# Mutating an antibody Fv against a bacterial glutaredoxin

The site on this glutaredoxin from Gammaproteobacteria posed a mixed chemical problem. A helix and a neighboring strand presented nonpolar side chains, exposed backbone and acidic groups close together. A binder had to cover the greasy surface without leaving polar atoms buried and unpaired.

Target sequence: MTTLTLYHREGCHLCDNMADALTPLAAELRFTLAYVDIDADPELRQRFNEKIPVLMVGEDVVCCHFLDEKALRQALTDG

Starting Fv: VH: EVQLVESGGGLVKPGGSLKLSCAASGFTVSSYNMSWVRQSPEKRLEWVATIESGSDETYYPDSVKGRFTISRDNAKNTLYLQMSSLRSDDTAIYYCTRNLGRGGAFLYWGQGTILTVSS VL: DIVVTQSPKFMSTSAGDRVSITCKARQDVSYRLNWYQQKPGQSPKLLIYRTVLLMTGVPDRFTGSGSGTDFTLTISSVQSEDVADYFCQQSYSSSVTFGAGTKLELK

Predicted starting complex, target first:
């Protein structure tokens, strides 16, 4: 089962929206989703500040700011 | 580093009052929804109070409404739970929590402080 | 208040086994179902947010699933460090409620 990572920050409306959109897709597309607060790690904050939400598979970015469902489905097919 | 340290628990007789404190560090309490959650001796978890960031609106379940008051002192970065008309079934560990966003999930928890209500 | 019911109350298993814990809500709570882990002597820890979101530091052997009224927490390969009580919690209504808990032990 593939694990995707959603990098987020508390108080981020776009992050909440992406999490909401991803929730039903996790069951349909059978992936696990890690929900990582960038403010808990200075290196993550530096890397992702202003870019969040960022959805990744491994080291590859799937989408930022808004869910790209086509990109998500492609990433899960290729991997 | 986020830390929540509860204090003020103790032994109280039925009908008594007690005020719990939660000292917060690593964040500003007024910026987050904050809650109290208790755990009975039977390990049952029950939410008992929330104070919203910004608005300072407060919410309680029926089991404690009218008897418990959540508040905060932003200058001291401290959350409070004032409890009155205490009953034996209020006996529990009381946890201070910082909520995750505006949802009802409890992200950070203190170590808890014990309230025992007994004759 | 929306009642949520957990089963089983107790589970004894072997390391490496797959285990599942269920949570049933008496009303539709959409995806607003959270899971907490409480190890002996510790405070509860938010494990899974909104049915499927694994919190930071939670191993991917933990999986949440379900929607509406039926929810499952699955541990694909139980480790000794997973010995704990597990609680579900609905956050659909403003008056949030917890399940009664499931105690997971190793044989």
């Amino acid at each position: 089962m593939t694990t995707l990572t959603l990098y987020h920050r508390e108080g981020c409306h776009l992050c909440d929206n992406m999490a909401d959109a991803l929730t039903p897709l996790a069951a349909e597309l059978r992936f696990t989703l890690a929900y990582v607060d960038i403010d808990a790690d200075p290196e993550l904050r530096q890397r992702f500040n202003e870019k969040i939400p960022v959805l990744m598979v491994g080291e590859d970015v799937v989408c930022c700011h808004f869910l790209d469902e086509k990109a998500l489905r492609q990433a899960l097919t290729d991997g | 580093e986020v830390q929540l340290v509860e204090s003020g628990g103790g032994l109280v007789k039925p009908g008594g009052s007690l005020k719990l404190s939660c000292a917060a560090s690593g964040f500003t309490v007024s910026s987050y929804n904050m809650s109290w959650v208790r755990q009975s001796p039977e390990k049952r978890l029950e939410w008992v109070a929330t104070i919203e960031s910004g608005s300072d609106e407060t919410y309680y379940p029926d089991s404690v409404k009218g008897r418990f008051t959540i508040s905060r002192d932003n200058a001291k970065n401290t959350l409070y739970l004032q409890m009155s008309s205490l009953r034996s079934d209020d006996t529990a560990i009381y946890y201070c929590t910082r909520n995750l966003g505006r949802g009802g999930a409890f992200l950070y928890w203190g170590q808890g402080t014990i309230l025992t209500v007994s004759s | 208040d929306i009642v949520v019911t957990q089963s089983p109350k107790f589970m004894s298993t072997s390391a490496g086994d797959r285990v599942s814990i269920t949570c049933k809500a008496r009303q539709d709570v959409s995806y607003r179902l959270n899971w907490y882990q409480q190890k002996p002597g510790q405070s509860p820890k938010l494990l899974i947010y909104r049915t499927v979101l694994l919190m930071t530091g939670v191993p991917d052997r933990f999986t949440g699933s379900g929607s509406g009224t039926d929810f499952t927490l699955t541990i694909s390969s139980v480790q000794s460090e997973d010995v704990a009580d597990y609680f579900c919690q609905q956050s659909y209504s403003s008056s949030v409620t917890f399940g009664a808990g499931t105690k997971l032990e190793l044989k």

Every binding label here is a prediction based on a modeled interface, and neither the structures nor the outcomes were measured. Numbering runs sequentially along each chain and follows no antibody scheme. Binder residues carry VH or VL, and all others belong to the target.

In the starting model, CDR-L2 lay against the Leu33–Tyr35 strand and reached Asp20 and Thr23 on the helix, while VH gathered around Glu10 in a loop. This design was the initial reference, and each candidate was made from and compared with the reference of the moment.

## VH p.Leu107Val

This CDR-H3 mutation left predicted binding essentially unchanged. VH Leu107 had only grazed Glu10, and the shorter valine made no persistent contact. So marginal a contact apparently contributed little, and the reference was retained.

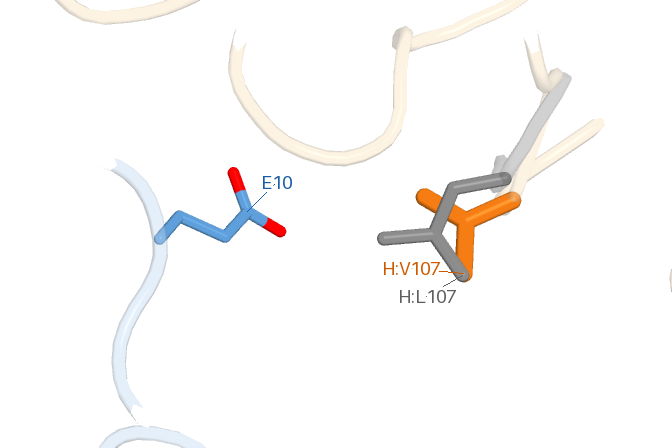
VH p.Leu107Val near target Glu10, with the old side chain in gray, the new one in orange and target residues in blue. Throughout, dashed lines are the polar contacts of just the one model drawn; the text counts only contacts that most of the models share.

## VL p.Leu54Ile

With isoleucine at this CDR-L2 position, the candidate was predicted to bind more tightly and became the reference. Both residues formed backbone-to-backbone hydrogen bonds with Leu33 and Tyr35, so the contacts did not explain the gain. Beta-branched residues favor extended conformations, and isoleucine may have steadied the segment paired with the target strand.

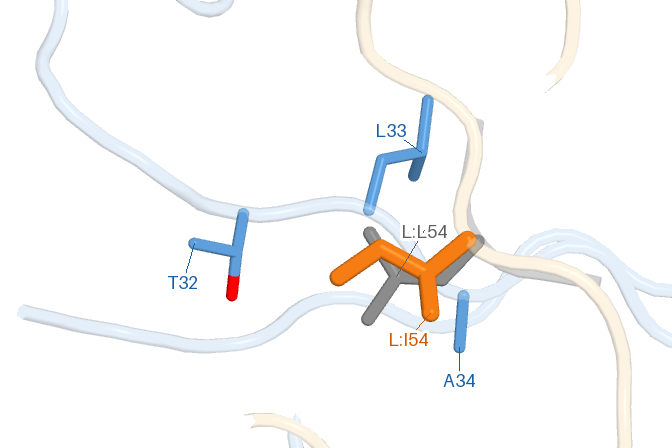
VL p.Leu54Ile beside target Thr32, Leu33 and Ala34.

## VH p.Asn99Phe / VL p.Tyr31Asp

Together, these mutations gave a large predicted loss and were dropped. VH Asn99 in CDR-H3 had lightly touched Glu10, while VL Tyr31 in CDR-L1 had rested on Thr23 and Pro24. The candidate could not be placed reliably on the target. Aspartate removed an aromatic face and brought negative charge toward an acidic helix, and phenylalanine added bulk, but neither could be blamed individually.

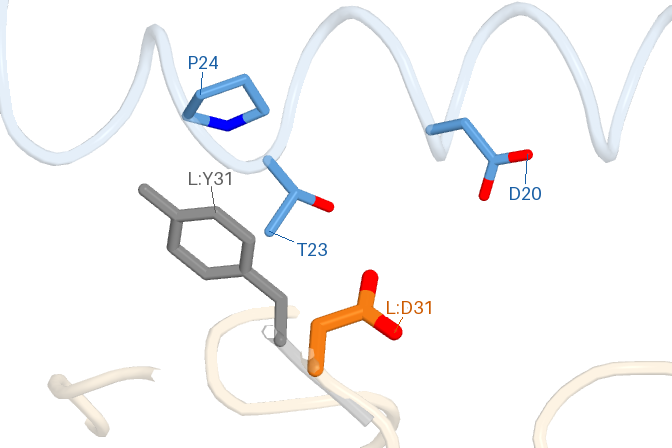
VL p.Tyr31Asp with target Asp20, Thr23 and Pro24.

## VL p.Val52Tyr

Tyrosine here was predicted to destabilize the complex severely, and the reference stood. VL Val52 in CDR-L2 had packed against Thr23 and Ala26, whereas the mutant had no dependable binding geometry. The space against the helix was probably too tight for a phenol ring.

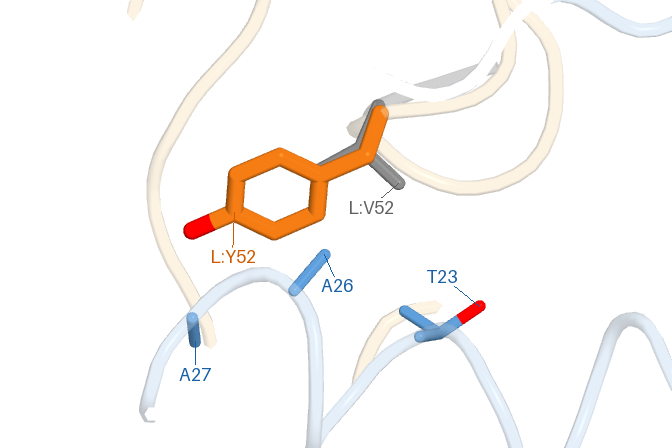
VL p.Val52Tyr with target Thr23, Ala26 and Ala27.

## VL p.Val52His

Histidine at the same position also ranked far lower. No trustworthy arrangement replaced valine's packing on Thr23 and Ala26. Both substitutes were larger and more polar than valine, suggesting that this spot suited a compact aliphatic group, and VL Val52 stayed.

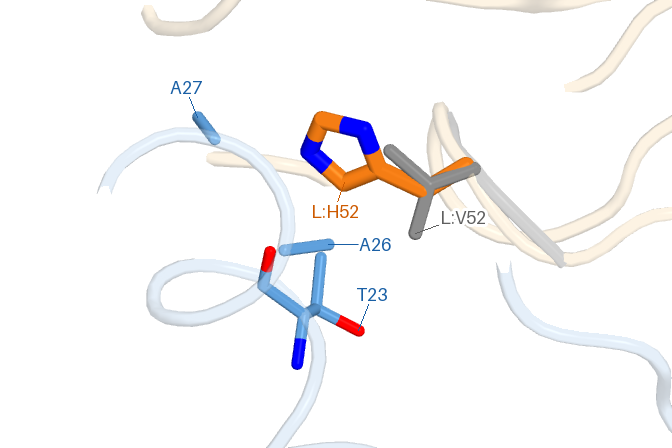
VL p.Val52His laid onto the earlier design's pose, with target Thr23, Ala26 and Ala27.

## VL p.Leu53Trp

This CDR-L2 mutation was predicted to stabilize the complex and was carried forward. VL Leu53 had contacted the strand at Leu33 and Tyr35. Tryptophan kept those contacts, extended to Leu6, Ala19 and Leu22, and hydrogen-bonded to Thr23. The indole seemed to fill a hydrophobic groove between strand and helix, with its ring NH available for a polar partner at the rim.

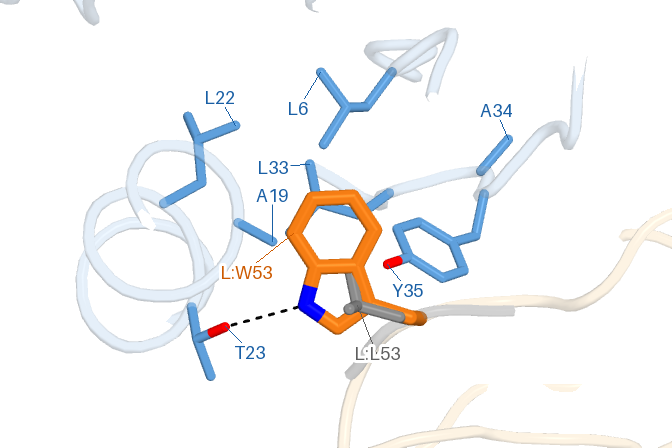
VL p.Leu53Trp among target Leu6, Ala19, Leu22, Thr23, Leu33, Ala34 and Tyr35.

## VH p.Gly104Ser

Serine at this CDR-H3 position was expected to hurt binding and was not kept. Neither residue held a lasting target contact, although VH Arg102 newly packed against His13. Replacing glycine may have altered the loop's conformational preferences, but the contacts offered no clear reason for the loss.

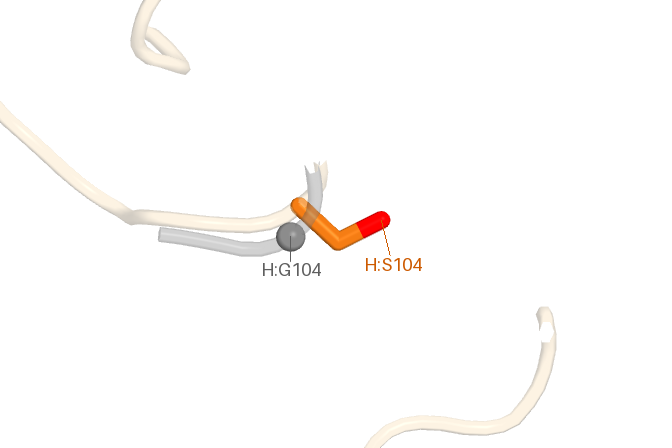
VH p.Gly104Ser, with no target residue close enough to be drawn.

## VH p.Ser30Asn

The candidate ranked level with the reference, which remained in place. Neither serine nor asparagine at this CDR-H1 position engaged the target consistently, as suited a neutral exchange of small polar residues outside the interface.

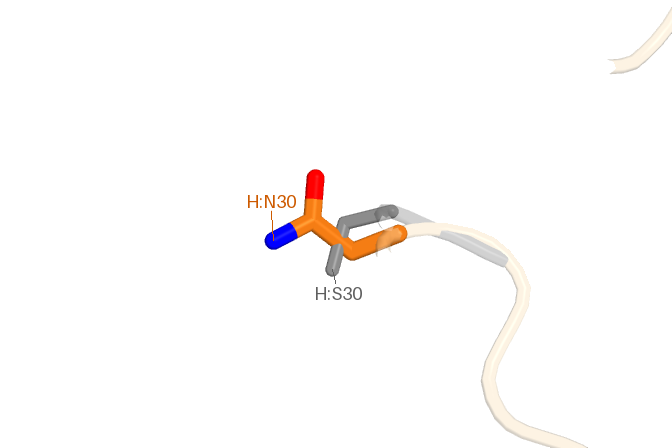
VH p.Ser30Asn, with no target residue near enough to show.

## VL p.Trp53Ile

Isoleucine was predicted to bind far more weakly, so tryptophan was retained. VL Trp53 had bridged the strand and helix and hydrogen-bonded to Thr23, while the mutant yielded no credible bound model. Isoleucine lacked both the reach and the donor. Since the similarly sized leucine had supported a complex earlier, branching near the backbone may also have fitted poorly.

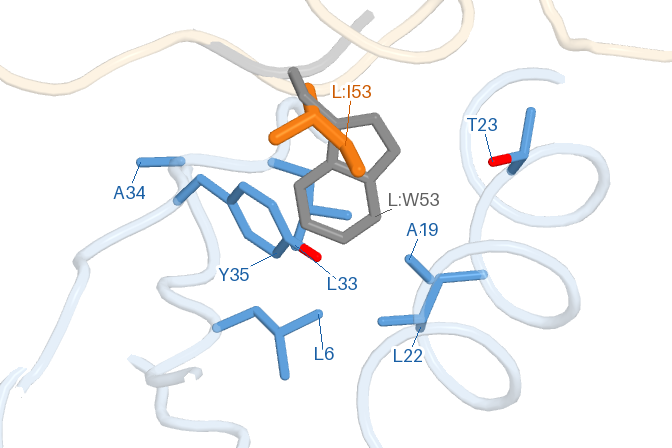
VL p.Trp53Ile among target Leu6, Ala19, Leu22, Thr23, Leu33, Ala34 and Tyr35.

## VL p.Val29Ile / VL p.Met55Leu

The pair produced a predicted gain and became the reference. VL position 29 in CDR-L1 had no stable target contact with either side chain. In CDR-L2, the packing of VL Met55 on Tyr35 dwindled to a glancing touch with leucine, and VL Thr56 lost its hydrogen bond to the Tyr35 backbone.

These thinner contacts did not account for the improvement. Better packing within VL was one possibility, but neither mutation was tested alone.

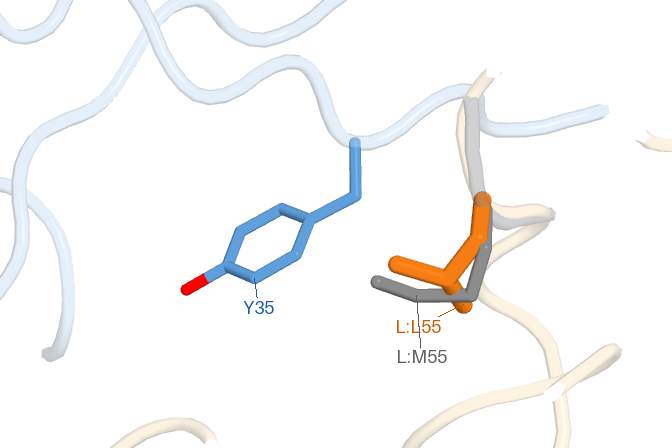
VL p.Met55Leu next to target Tyr35.

## VL p.Thr56Val

Valine at this CDR-L2 position ranked much lower and was discarded. VL Thr56 had only brushed Tyr35 and Val36, whereas valine packed on Val36, so closer contact accompanied a worse prediction. Swapping a hydroxyl for a methyl may have disturbed solvation beside the strand's polar backbone. The earlier hydrogen bond to Tyr35 was already absent from the reference and could not readily explain the result.

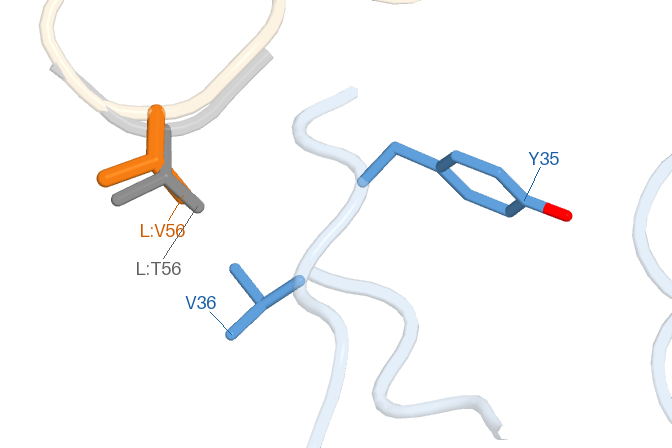
VL p.Thr56Val beside target Tyr35 and Val36.

## VL p.Arg50Lys

Lysine was expected to help, and this candidate took over as the reference. The salt bridge from this CDR-L2 position to Asp20 survived, and VH Arg102 gained one with Asp16. The slimmer cation may have fitted better against the acidic helix, though the contacts did not establish the source of the gain.

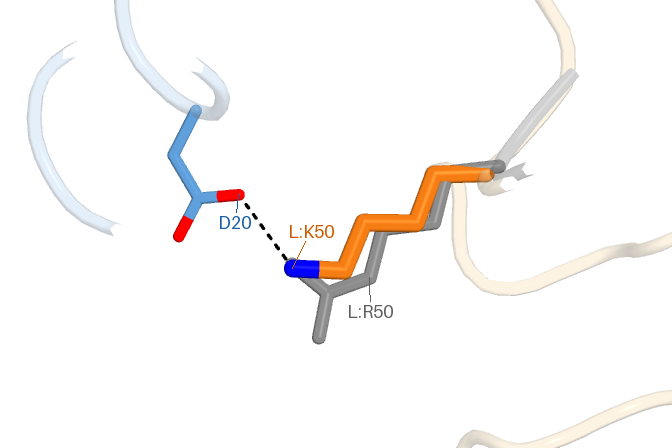
VL p.Arg50Lys facing target Asp20.

## VH p.Arg102Lys

No appreciable change in binding was predicted, and arginine stayed. VH Arg102 in CDR-H3 had paired with Asp16, while lysine found no regular partner. That salt bridge therefore appeared dispensable, perhaps because exposed ion pairs barely repay the cost of displacing water.

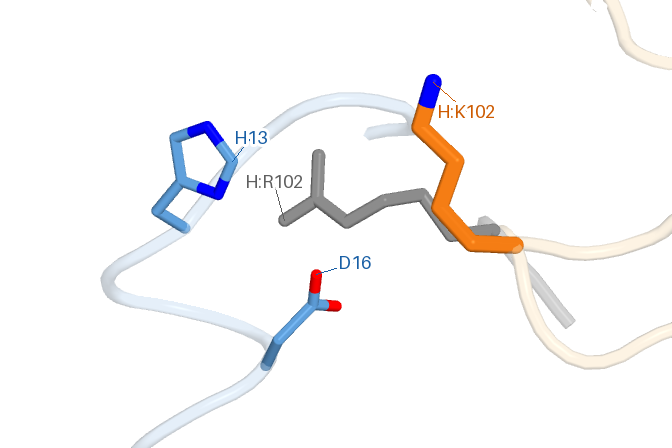
VH p.Arg102Lys near target His13 and Asp16.

## VH p.Arg102Lys / VL p.Ser30Gly

This combination ranked about the same as the reference and was not adopted. VH Lys102 again gave up the Asp16 salt bridge, this time skimming Glu10. VL position 30 in CDR-L1 stayed out of sustained contact as either serine or glycine. As lysine alone had been neutral, glycine seemed to add little.

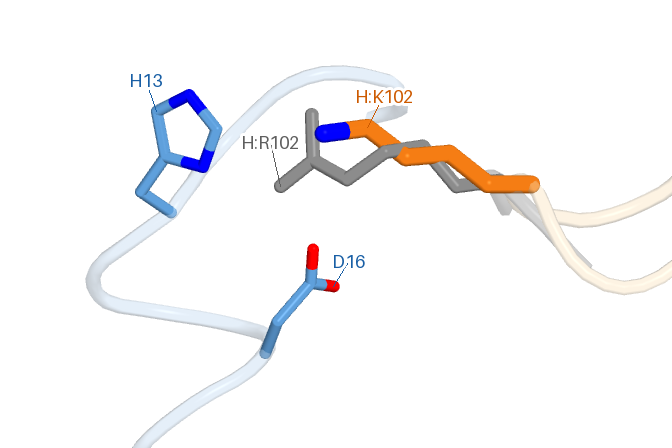
VH p.Arg102Lys from the double mutant, near target His13 and Asp16.

## VH p.Tyr32His / VL p.Tyr49Arg

These mutations were predicted to destabilize the complex substantially and were rejected. VH Tyr32 in CDR-H1 had packed on Glu10, and the framework residue VL Tyr49 on Tyr35. With both replaced, the binding mode became uncertain. Losing broad tyrosine faces may have outweighed any attraction between arginine and the acidic surface, although the two effects could not be separated.

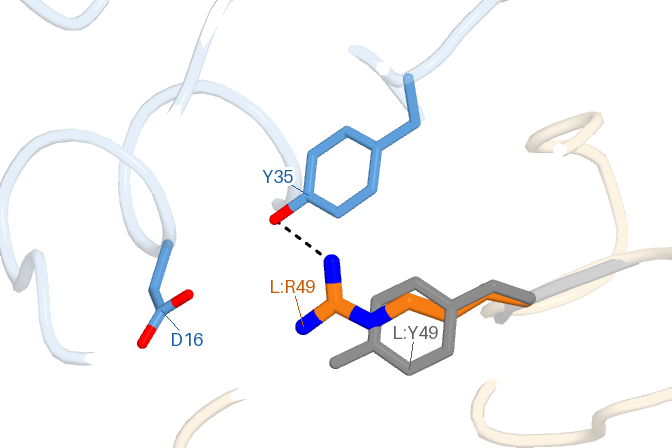
VL p.Tyr49Arg with target Asp16 and Tyr35.

## VH p.Ser30Asn

Repeated on the newer reference, this mutation again made no real predicted difference and was left out. Both side chains still lacked a steady partner on the target, so the intervening VL mutations had apparently given this CDR-H1 position no new role.

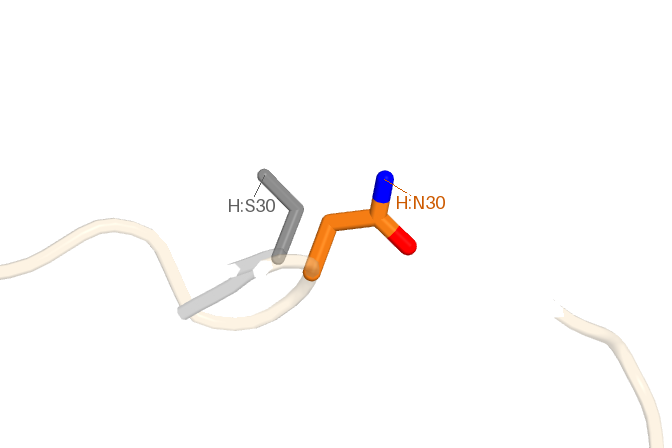
VH p.Ser30Asn, with no target residue within drawing distance.

## VH p.Arg102His

Histidine ranked on a par with arginine, leaving the reference as it was. The Asp16 salt bridge disappeared and no durable contact replaced it. Because histidine is mostly uncharged at neutral pH, even the positive charge here seemed optional.

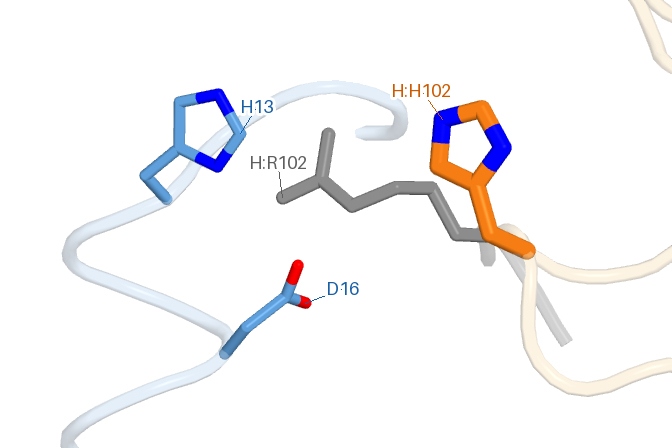
VH p.Arg102His near target His13 and Asp16.

## VH p.Gly104Ser

On this reference, serine was predicted to be roughly neutral and was not carried forward. As before, neither residue maintained contact with the target. The earlier loss may have depended on the surrounding design or on variation in the modeling, but serine had helped in neither setting.

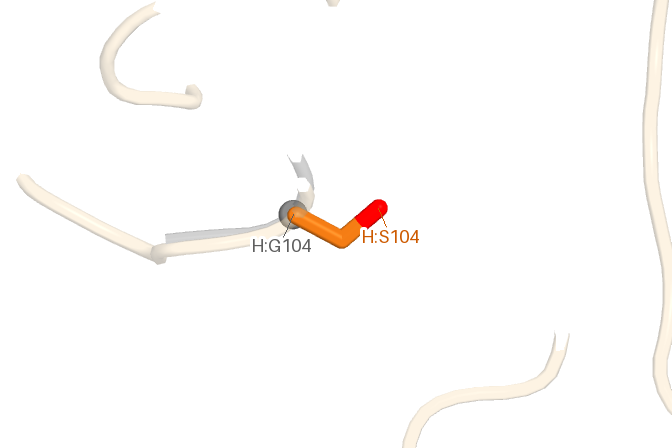
VH p.Gly104Ser, with no target residue nearby to draw.

## The resulting design

The best design overall was the candidate that introduced VL Lys50. It carried VL p.Val29Ile / p.Arg50Lys / p.Leu53Trp / p.Leu54Ile / p.Met55Leu with VH unchanged. It ranked far higher than the start, and its interface was predicted with confidence.

Final Fv: VH: EVQLVESGGGLVKPGGSLKLSCAASGFTVSSYNMSWVRQSPEKRLEWVATIESGSDETYYPDSVKGRFTISRDNAKNTLYLQMSSLRSDDTAIYYCTRNLGRGGAFLYWGQGTILTVSS VL: DIVVTQSPKFMSTSAGDRVSITCKARQDISYRLNWYQQKPGQSPKLLIYKTVWILTGVPDRFTGSGSGTDFTLTISSVQSEDVADYFCQQSYSSSVTFGAGTKLELK

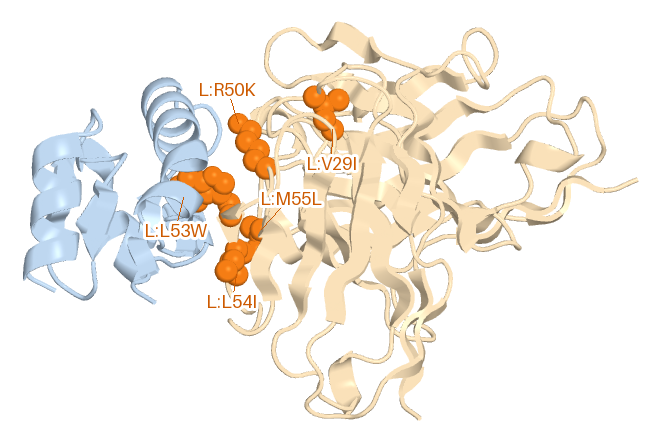
The whole final complex, with the target in pale blue, the binder in pale orange and side chains that differ from the start as orange spheres.

## What the predictions favored at this site

CDR-L2 carried the core of the modeled interface. The predictions favored tryptophan at VL 53, filling the groove lined by Leu6, Ala19, Leu22 and Leu33–Tyr35 and hydrogen-bonding to Thr23. They also favored isoleucine at VL 54, with its backbone paired to the strand, compact valine at VL 52, and threonine at VL 56. Lysine was preferred to arginine at VL 50 opposite Asp20, which VL Arg32 also engaged.

Around that core, VL Tyr31 covered Thr23 and Pro24, VL Tyr49 and VH Leu100 met Tyr35, and VH Tyr32 and the VH Gly101 backbone held Glu10. The three tyrosines looked worth preserving, though they were replaced only in double mutants. VH 30, 102 and 107 tolerated the substitutions tried.

The predictions argued against rings at VL 52, isoleucine at VL 53 and valine at VL 56. They rewarded a close fit along the strand and groove more than a peripheral salt bridge to Asp16.